# A minibinder against a phosphopantetheinyl transferase

The target was a phosphopantetheinyl transferase (holo-ACP synthase) from Winogradskyella, possibly a single domain of it: MVGNDIVDIAKAKKDSNWQRPRFLDKLFTGKEQEFIKNSEDKTITVWQLWSMKEAAYKLYVQKHPSRFYAPKQFECVAHASIWKVNYKEFSCYLSIKKTTDYIVSEARLIPHKMTSELVVFKDENLKSQSQVLRDKLSERISKIESISTNSIEFQKSEFDIPIMKFDSKRMNVSLTHHGRFGAFAF

The starting design was a 64-residue minibinder: MKEVILNKEELKVSNDDSNMKVAQKAFFKLFDQFGDSSDGEFGDIKILEIEVEEDDIKVYYEEL

Here is the predicted structure of the unmutated complex.
């Protein structure tokens, strides 16, 4: 089980006004807002925390199939140099990669190193990007499982949760893209 | 049950977006159209259904 989220930093800065009234209050706890306030780059920090919440949600719904919207309740916490996200009794571990161009957050139930594979797109067409991600993910699974890509089927399960099916197996996967960047994990 | 209907292309929704991300795009687009002067906050909501149509996205929800 895995969740991930990618943020194109330049696109986020262009397309979003996180400084508008009540934006922070709608998405972030008081503790998270204090962390943003004390950070060196507030914009990068906002989008890092958001990507962590989204990654954690995607992992959570794989474990507990459901459909809901509660980003503020997915609280990002730094503890002993490890990032976690807590939601009620649920807790998960975050691995985060930041570059000058993008942020990737990956959530798993255990401490881990980043396994999300980056994809750089030639264009920003959303349907094209989705297809490229699925093709590359299928190619990776084909190599690891030593099977033909023709025997791998992408499906959405209950609540539109993505899975890969092959050889009577069901594999939870996570796909994400924003701007010119994408990532996939399994 | 409440319903929000928004233009799909205007929202830039991907088929790979989670239901939380779709709902966030929908609600923030609505607030951008009507301004921040409303007292509407995102409380806890339960998304009942997301219908992706040809041009629109319908989000059916209830407040918790």
């Amino acid at each position: 089980m895995v969740g991930n989220d990618i943020v194109d930093i330049a696109k986020a800065k262009k397309d979003s006004n996180w400084q508008r009234p009540r934006f922070l209050d709608k998405l972030f706890t008081g503790k998270e807002q204090e962390f943003i306030k004390n950070s060196e780059d507030k914009t990068i920090t906002v989008w890092q925390l958001w990507s962590m919440k989204e990654a954690a949600y995607k992992l959570y719904v794989q474990k507990h199939p459901s459909r809901f919207y509660a980003p503020k309740q997915f609280e990002c916490v730094a503890h002993a140099s490890i990032w976690k996200v807590n939601y009620k009794e649920f807790s998960c571990y975050l691995s985060i990669k930041k570059t000058t161009d993008y942020i990737v957050s990956e959530a798993r139930l255990i401490p881990h190193k980043m396994t999300s594979e980056l994809v750089v797109f030639k264009d920003e067409n959303l349907k094209s990007q989705s297809q490229v991600l699925r093709d590359k993910l299928s190619e990776r699974i084909s190599k690891i499982e030593s099977i033909s890509t023709n025997s791998i089927e992408f499906q959405k399960s209950e609540f539109d949760i993505p899975i890969m099916k092959f050889d009577s197996k069901r594999m939870n996967v996570s796909l994400t893209h924003h701007g010119r960047f994408g990532a996939f994990a399994f | 049950m409440k319903e929000v209907i928004l233009n799909k292309e205007e929202l830039k929704v991907s088929n790979d977006d989670s239901n939380m991300k779709v709902a966030q795009k929908a609600f923030f687009k609505l607030f951008d159209q009507f301004g921040d002067s409303s007292d509407g906050e995102f409380g806890d909501i339960k998304i009942l259904e997301i219908e992706v149509e040809e041009d629109d996205i319908k989000v059916y929800y209830e407040e918790l």

The site on the target combined an aromatic patch (Phe23, Trp50, Tyr57, Tyr69), a polar region (Ser130, Arg134, His177) and basic edges (Arg20, Lys26, Arg67). The binder approached it with helix 1, the loop before that helix, and part of strand 2.

Every structure here was computed, and every statement about binding was inferred from those structures without measurement. Each trial was compared with the baseline, the best design up to that point.

## Strand 2 and the start of helix 1

Trial 1 made the swap L48V, and predicted binding was unchanged. Neither leucine nor valine at this position in the binder's strand 2 kept a steady contact with the target, so the smaller side chain had little to lose. The starting design remained the baseline.

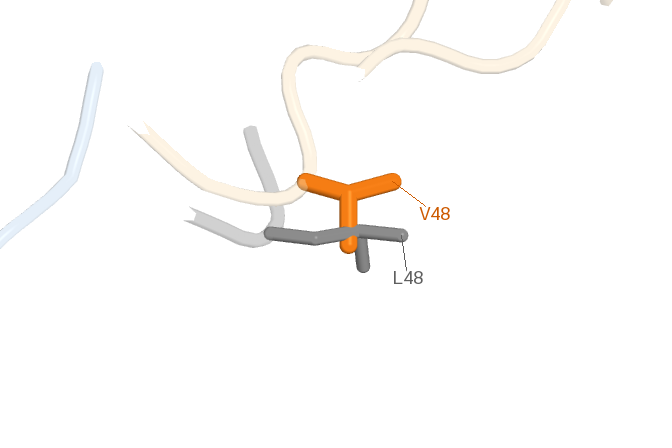
L48V with the old binder overlaid on the new pose, in the close-up colours of gray for the old side chain, orange for the new and blue for target residues, though none lies near enough to appear here. These views use one predicted model apiece and draw its polar contacts as dashes; a bond that most other predictions lack is treated as absent in the text.

In trial 2, M20S greatly reduced predicted binding and was discarded. The binder's Met20, in helix 1, had nestled among target Lys53, Glu54, Tyr57, Tyr69 and Pro71, whereas the short serine reached only Tyr57 and Lys58. The pose also shifted. Binder Ser14 lost hold of target His177, and binder Asp16 lost its hydrogen bond to target Ser130. New contacts with target Pro71, Arg22 and Lys26 apparently did not compensate.

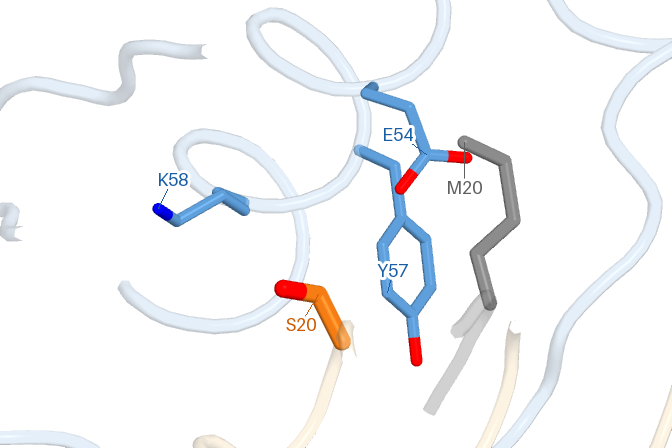
M20S near target Glu54, Tyr57 and Lys58, with the old binder overlaid on the new pose.

Trial 3 combined S14H, K21R and F31Q; predicted binding was sharply reduced, and none was kept. Before the swaps, the binder's loop residue Ser14 had hydrogen-bonded to target His177. In helix 1, Lys21 had formed a salt bridge with target Asp5, and Phe31 had rested against target Arg20. The variant could not be placed on the target reliably, so its contacts offered no explanation and no single swap could be blamed.

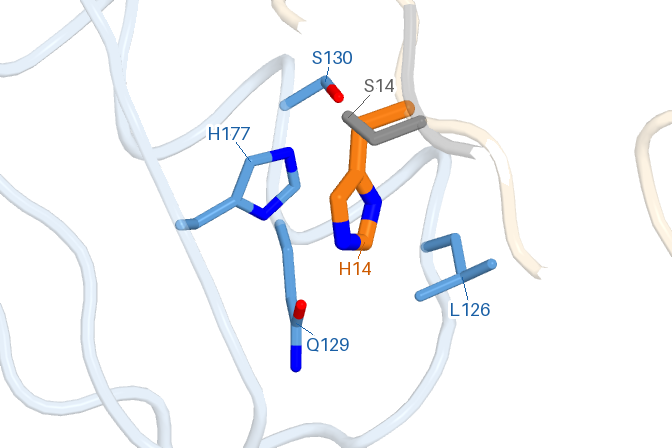
S14H with target Leu126, Gln129, Ser130 and His177.

## Along helix 1 and its flanks

With F27M and L48D together, trial 4 left predicted binding unchanged. Methionine at binder position 27, in helix 1, preserved the phenylalanine's contact with target Tyr69 and added Leu27, suggesting that a flexible nonpolar chain could stand in for the ring. Binder Asp48 stayed clear of the target, while binder Gln24 gained contact with target Leu27 and a hydrogen bond to Tyr69. The baseline stood.

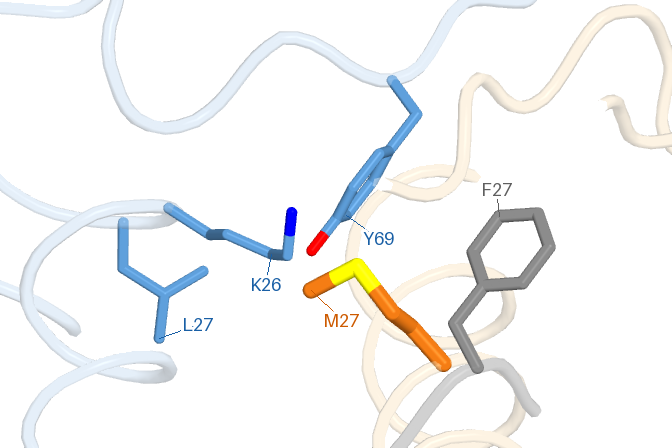
F27M beside target Lys26, Leu27 and Tyr69.

Predicted binding also held steady in trial 5, which tested I45W. The binder's Ile45, in strand 2, had lacked a lasting target contact. Tryptophan lay against target Lys26 and made a backbone hydrogen bond with it, and binder Phe31 picked up target Arg22. These extra contacts at the rim brought no evident gain, and the swap was dropped.

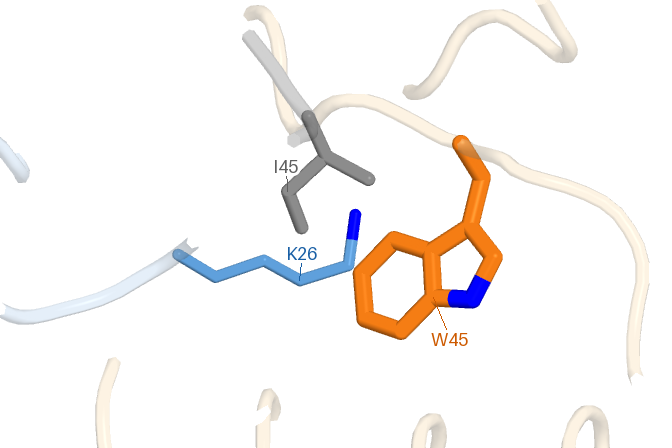
I45W next to target Lys26, with the old binder overlaid on the new pose.

Trial 6 paired K12G with M20S, and predicted binding was unchanged. Binder loop position 12 only grazed target Leu126, as either lysine or glycine. Binder Ser20 again gave up most of the methionine's contacts, but this time hydrogen-bonded to target Glu54 while touching Tyr57. The loss in trial 2 was therefore not an inevitable cost of removing methionine. It may have reflected the shifted pose, although the contacts did not show how Gly12 could have mattered. Neither swap was retained.

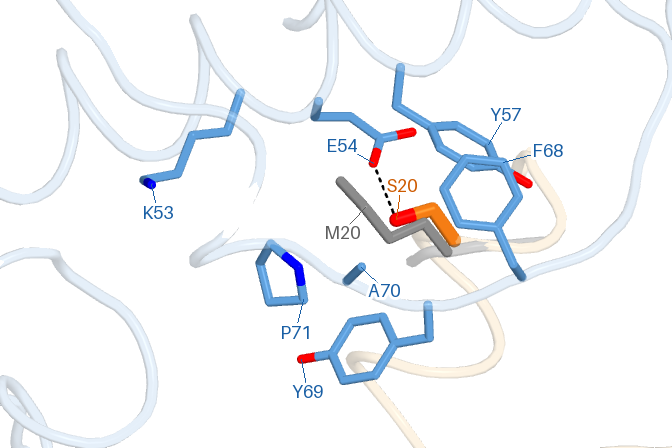
M20S amid target Lys53, Glu54, Tyr57, Tyr69 and Pro71.

K21R, tested alone in trial 7, left predicted binding unchanged and was not adopted. The binder's arginine kept the salt bridge to target Asp5 and leaned on Trp50 instead of Glu54. Either positive side chain seemed to serve, so this swap alone did not account for the result of trial 3.

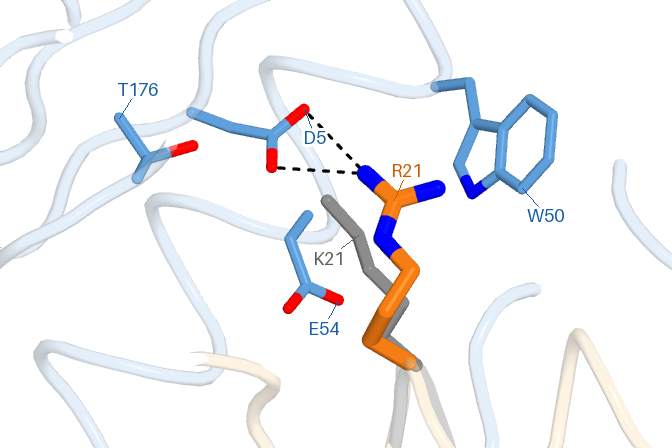
K21R with target Asp5, Trp50, Glu54 and Thr176.

Trial 8 introduced I47F and E49D in the binder's strand 2, with no appreciable change in predicted binding. Phe47 met target Tyr69 just as isoleucine had, and position 49 had no steady partner with either acid. Binder Gln24 gained a hydrogen bond to target Tyr69, while binder Phe28 lost target Leu27. The baseline was still the starting design.

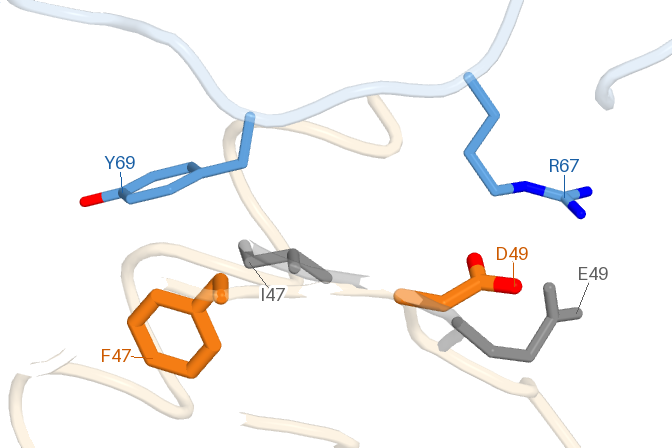
I47F and E49D near target Arg67 and Tyr69, with the old binder overlaid on the new pose.

## The edges at target Arg20 and Arg67

In trial 9, D32W left predicted binding where it was. The binder's Asp32, in helix 1, had formed a salt bridge with target Arg20, and tryptophan lay against that arginine instead. Aromatic rings can associate favorably with arginine, so one interaction may have replaced the other. Binder Gln24 again hydrogen-bonded to target Tyr69. The swap was set aside.

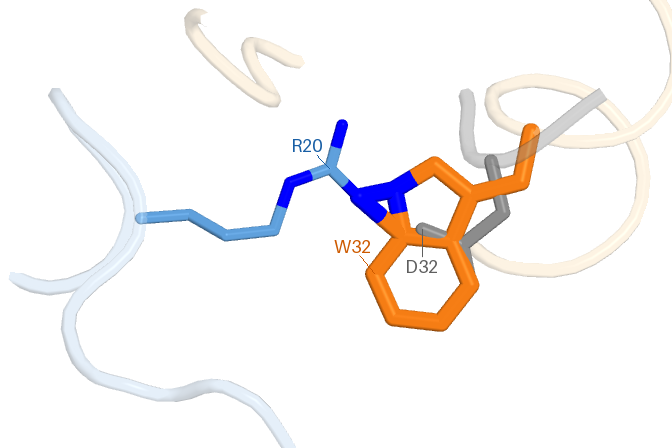
D32W beside target Arg20.

Trial 10 joined F31I to E49D, and predicted binding was improved. Binder Ile31 gave up the phenylalanine's steady contact with target Arg20, which binder Phe28 now touched, and binder Asp49 just brushed target Arg67. These small rearrangements did not clearly explain the gain. E49D had been neutral alongside I47F, but neither of the present swaps was tested alone, so the credit stayed with the pair. Both entered the baseline.

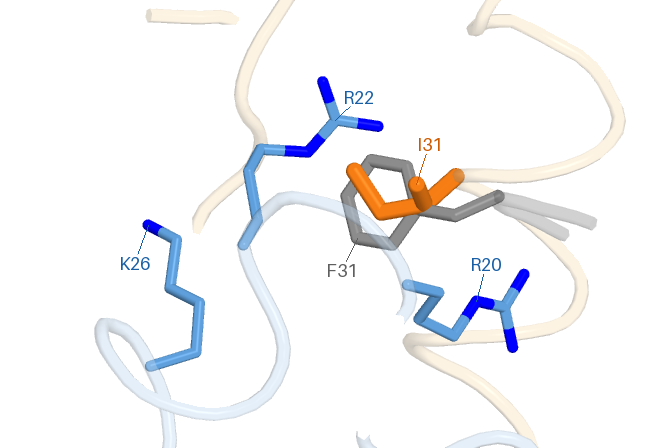
F31I with target Arg20, Arg22 and Lys26.

N19Y, the sole swap in trial 11, improved predicted binding and was carried forward. At the start of the binder's helix 1, Asn19 had touched target Arg67 and hydrogen-bonded to the backbone of Phe159. Tyrosine lost that bond but lay against both Arg67 and Phe68, and binder Asp49 now formed a salt bridge with target Arg67. The broad ring probably suited this arginine and aromatic surface better than a small amide, and it may have helped position the arginine for the bridge.

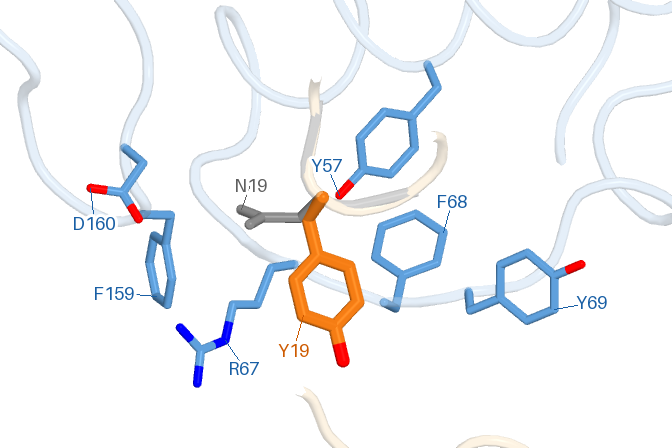
N19Y among target Tyr57, Arg67, Phe68, Tyr69 and Phe159.

## The binder's loops and the aromatic patch

Trial 12 tried N15L, and predicted binding was unchanged. This binder loop residue kept its backbone hydrogen bond to target Lys156, and leucine added contact with Ser130. A bond made through the backbone can survive a change of side chain, which probably explained the tolerance. The baseline kept Asn15.

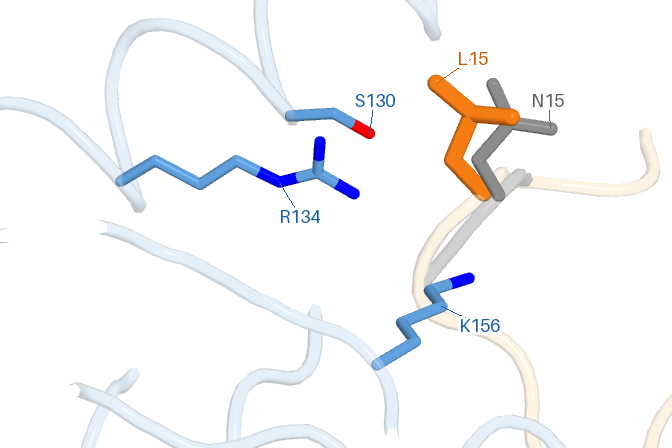
N15L near target Ser130, Arg134 and Lys156.

Trial 13 brought together K12E, Q24F and K46E, which improved predicted binding and became part of the baseline. In the binder's loop, Glu12 turned a like-charge encounter with target Lys11 into a salt bridge, though it now sat near the negative Asp15. In helix 1, binder Gln24 had touched target Leu27, Trp50 and Tyr69, hydrogen-bonding to the last. Phenylalanine instead settled against Phe23, Leu27, Trp47 and Trp50, a nonpolar cluster well suited to a ring. Binder Glu46, previously a lysine without a steady partner, only skimmed target Lys26.

Elsewhere, binder Ser14 gained a hydrogen bond to target Ser130, binder Met20 reached target Trp50, and binder Phe28 met target Asn17. Better nonpolar contact and better charge matching were both plausible causes, but the trial could not separate them.

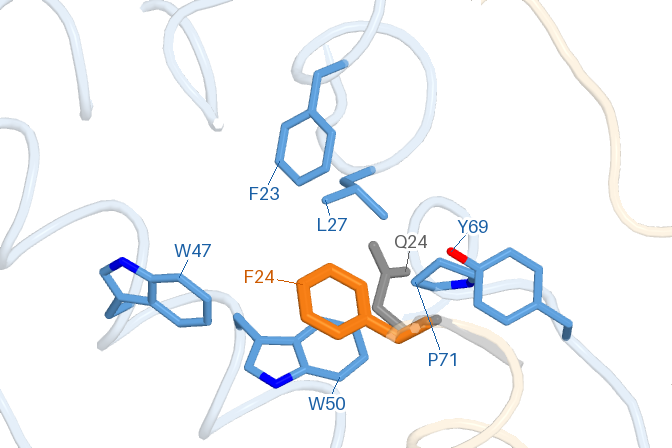
Q24F with target Phe23, Leu27, Trp47, Trp50, Tyr69 and Pro71.

For G35Y in trial 14, predicted binding was unchanged. The binder's Gly35, in the loop after helix 1, had made a backbone hydrogen bond with target Arg20. Tyrosine traded this for contact with Pro21, while binder Asp32 came to rest against target Arg20. The exchange appeared roughly even, and glycine stayed.

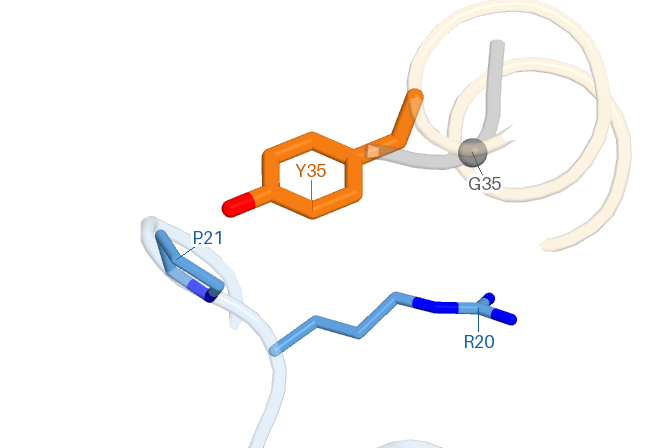
G35Y beside target Arg20 and Pro21.

Trial 15 tested I45M and left predicted binding essentially the same. Binder Ile45 had been in faint contact with target Lys26. With methionine, a backbone hydrogen bond to Lys26 appeared, and binder Phe27 gained target Leu27. As with tryptophan in trial 5, engaging this lysine from position 45 gave no clear benefit, and the swap was not kept.

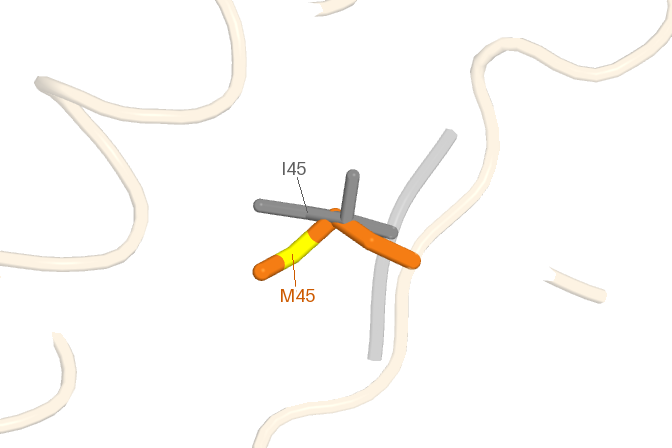
I45M, with no target residue near enough to be drawn.

## The whole interface

The best design was the baseline set in trial 13: MKEVILNKEELEVSNDDSYMKVAFKAFFKLIDQFGDSSDGEFGDIEILDIEVEEDDIKVYYEEL

It carried K12E, N19Y, Q24F, F31I, K46E and E49D. Its predicted binding was greatly improved over the start, and its interface was modelled with confidence.

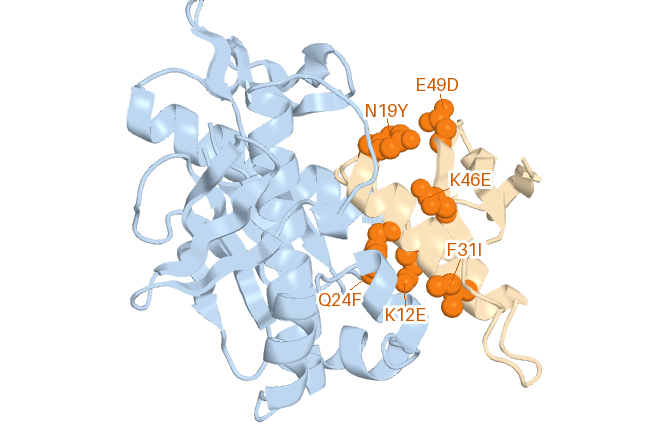
The final complex, with the target in pale blue, the binder in pale orange and the side chains that differ from the start as orange spheres.

## What this target wanted

The predictions favored a largely nonpolar face on the binder's helix 1. Tyr19, the only swap to improve predicted binding by itself, covered target Arg67 and Phe68. Binder Met20 lay between target Trp50, Tyr57 and Tyr69, and binder Phe24, which arrived with other swaps, sat against target Phe23, Leu27, Trp47 and Trp50. Binder Phe27 and Phe28 met target Phe23, while binder Ala23 and Ile47 flanked target Tyr69.

Around this core, the favored design matched polar groups. The binder's small Ser14 and acidic Asp16 hydrogen-bonded to target Ser130 and His177, with Asp16 also bridging to Arg134, and binder Ser18 bonded to target Glu54. Positions 16 and 18 were never varied, so their importance rested on contacts alone. A positive side chain at binder position 21 paired with target Asp5, and binder acids at 12 and 44 paired with target Lys11 and Lys26.

The predictions argued against combining S14H, K21R and F31Q, and for caution in shrinking binder Met20, which was costly in one setting and neutral in another. They gave no reward for larger side chains at binder positions 32, 35 and 45, where added contact at the rim did not translate into better predicted binding.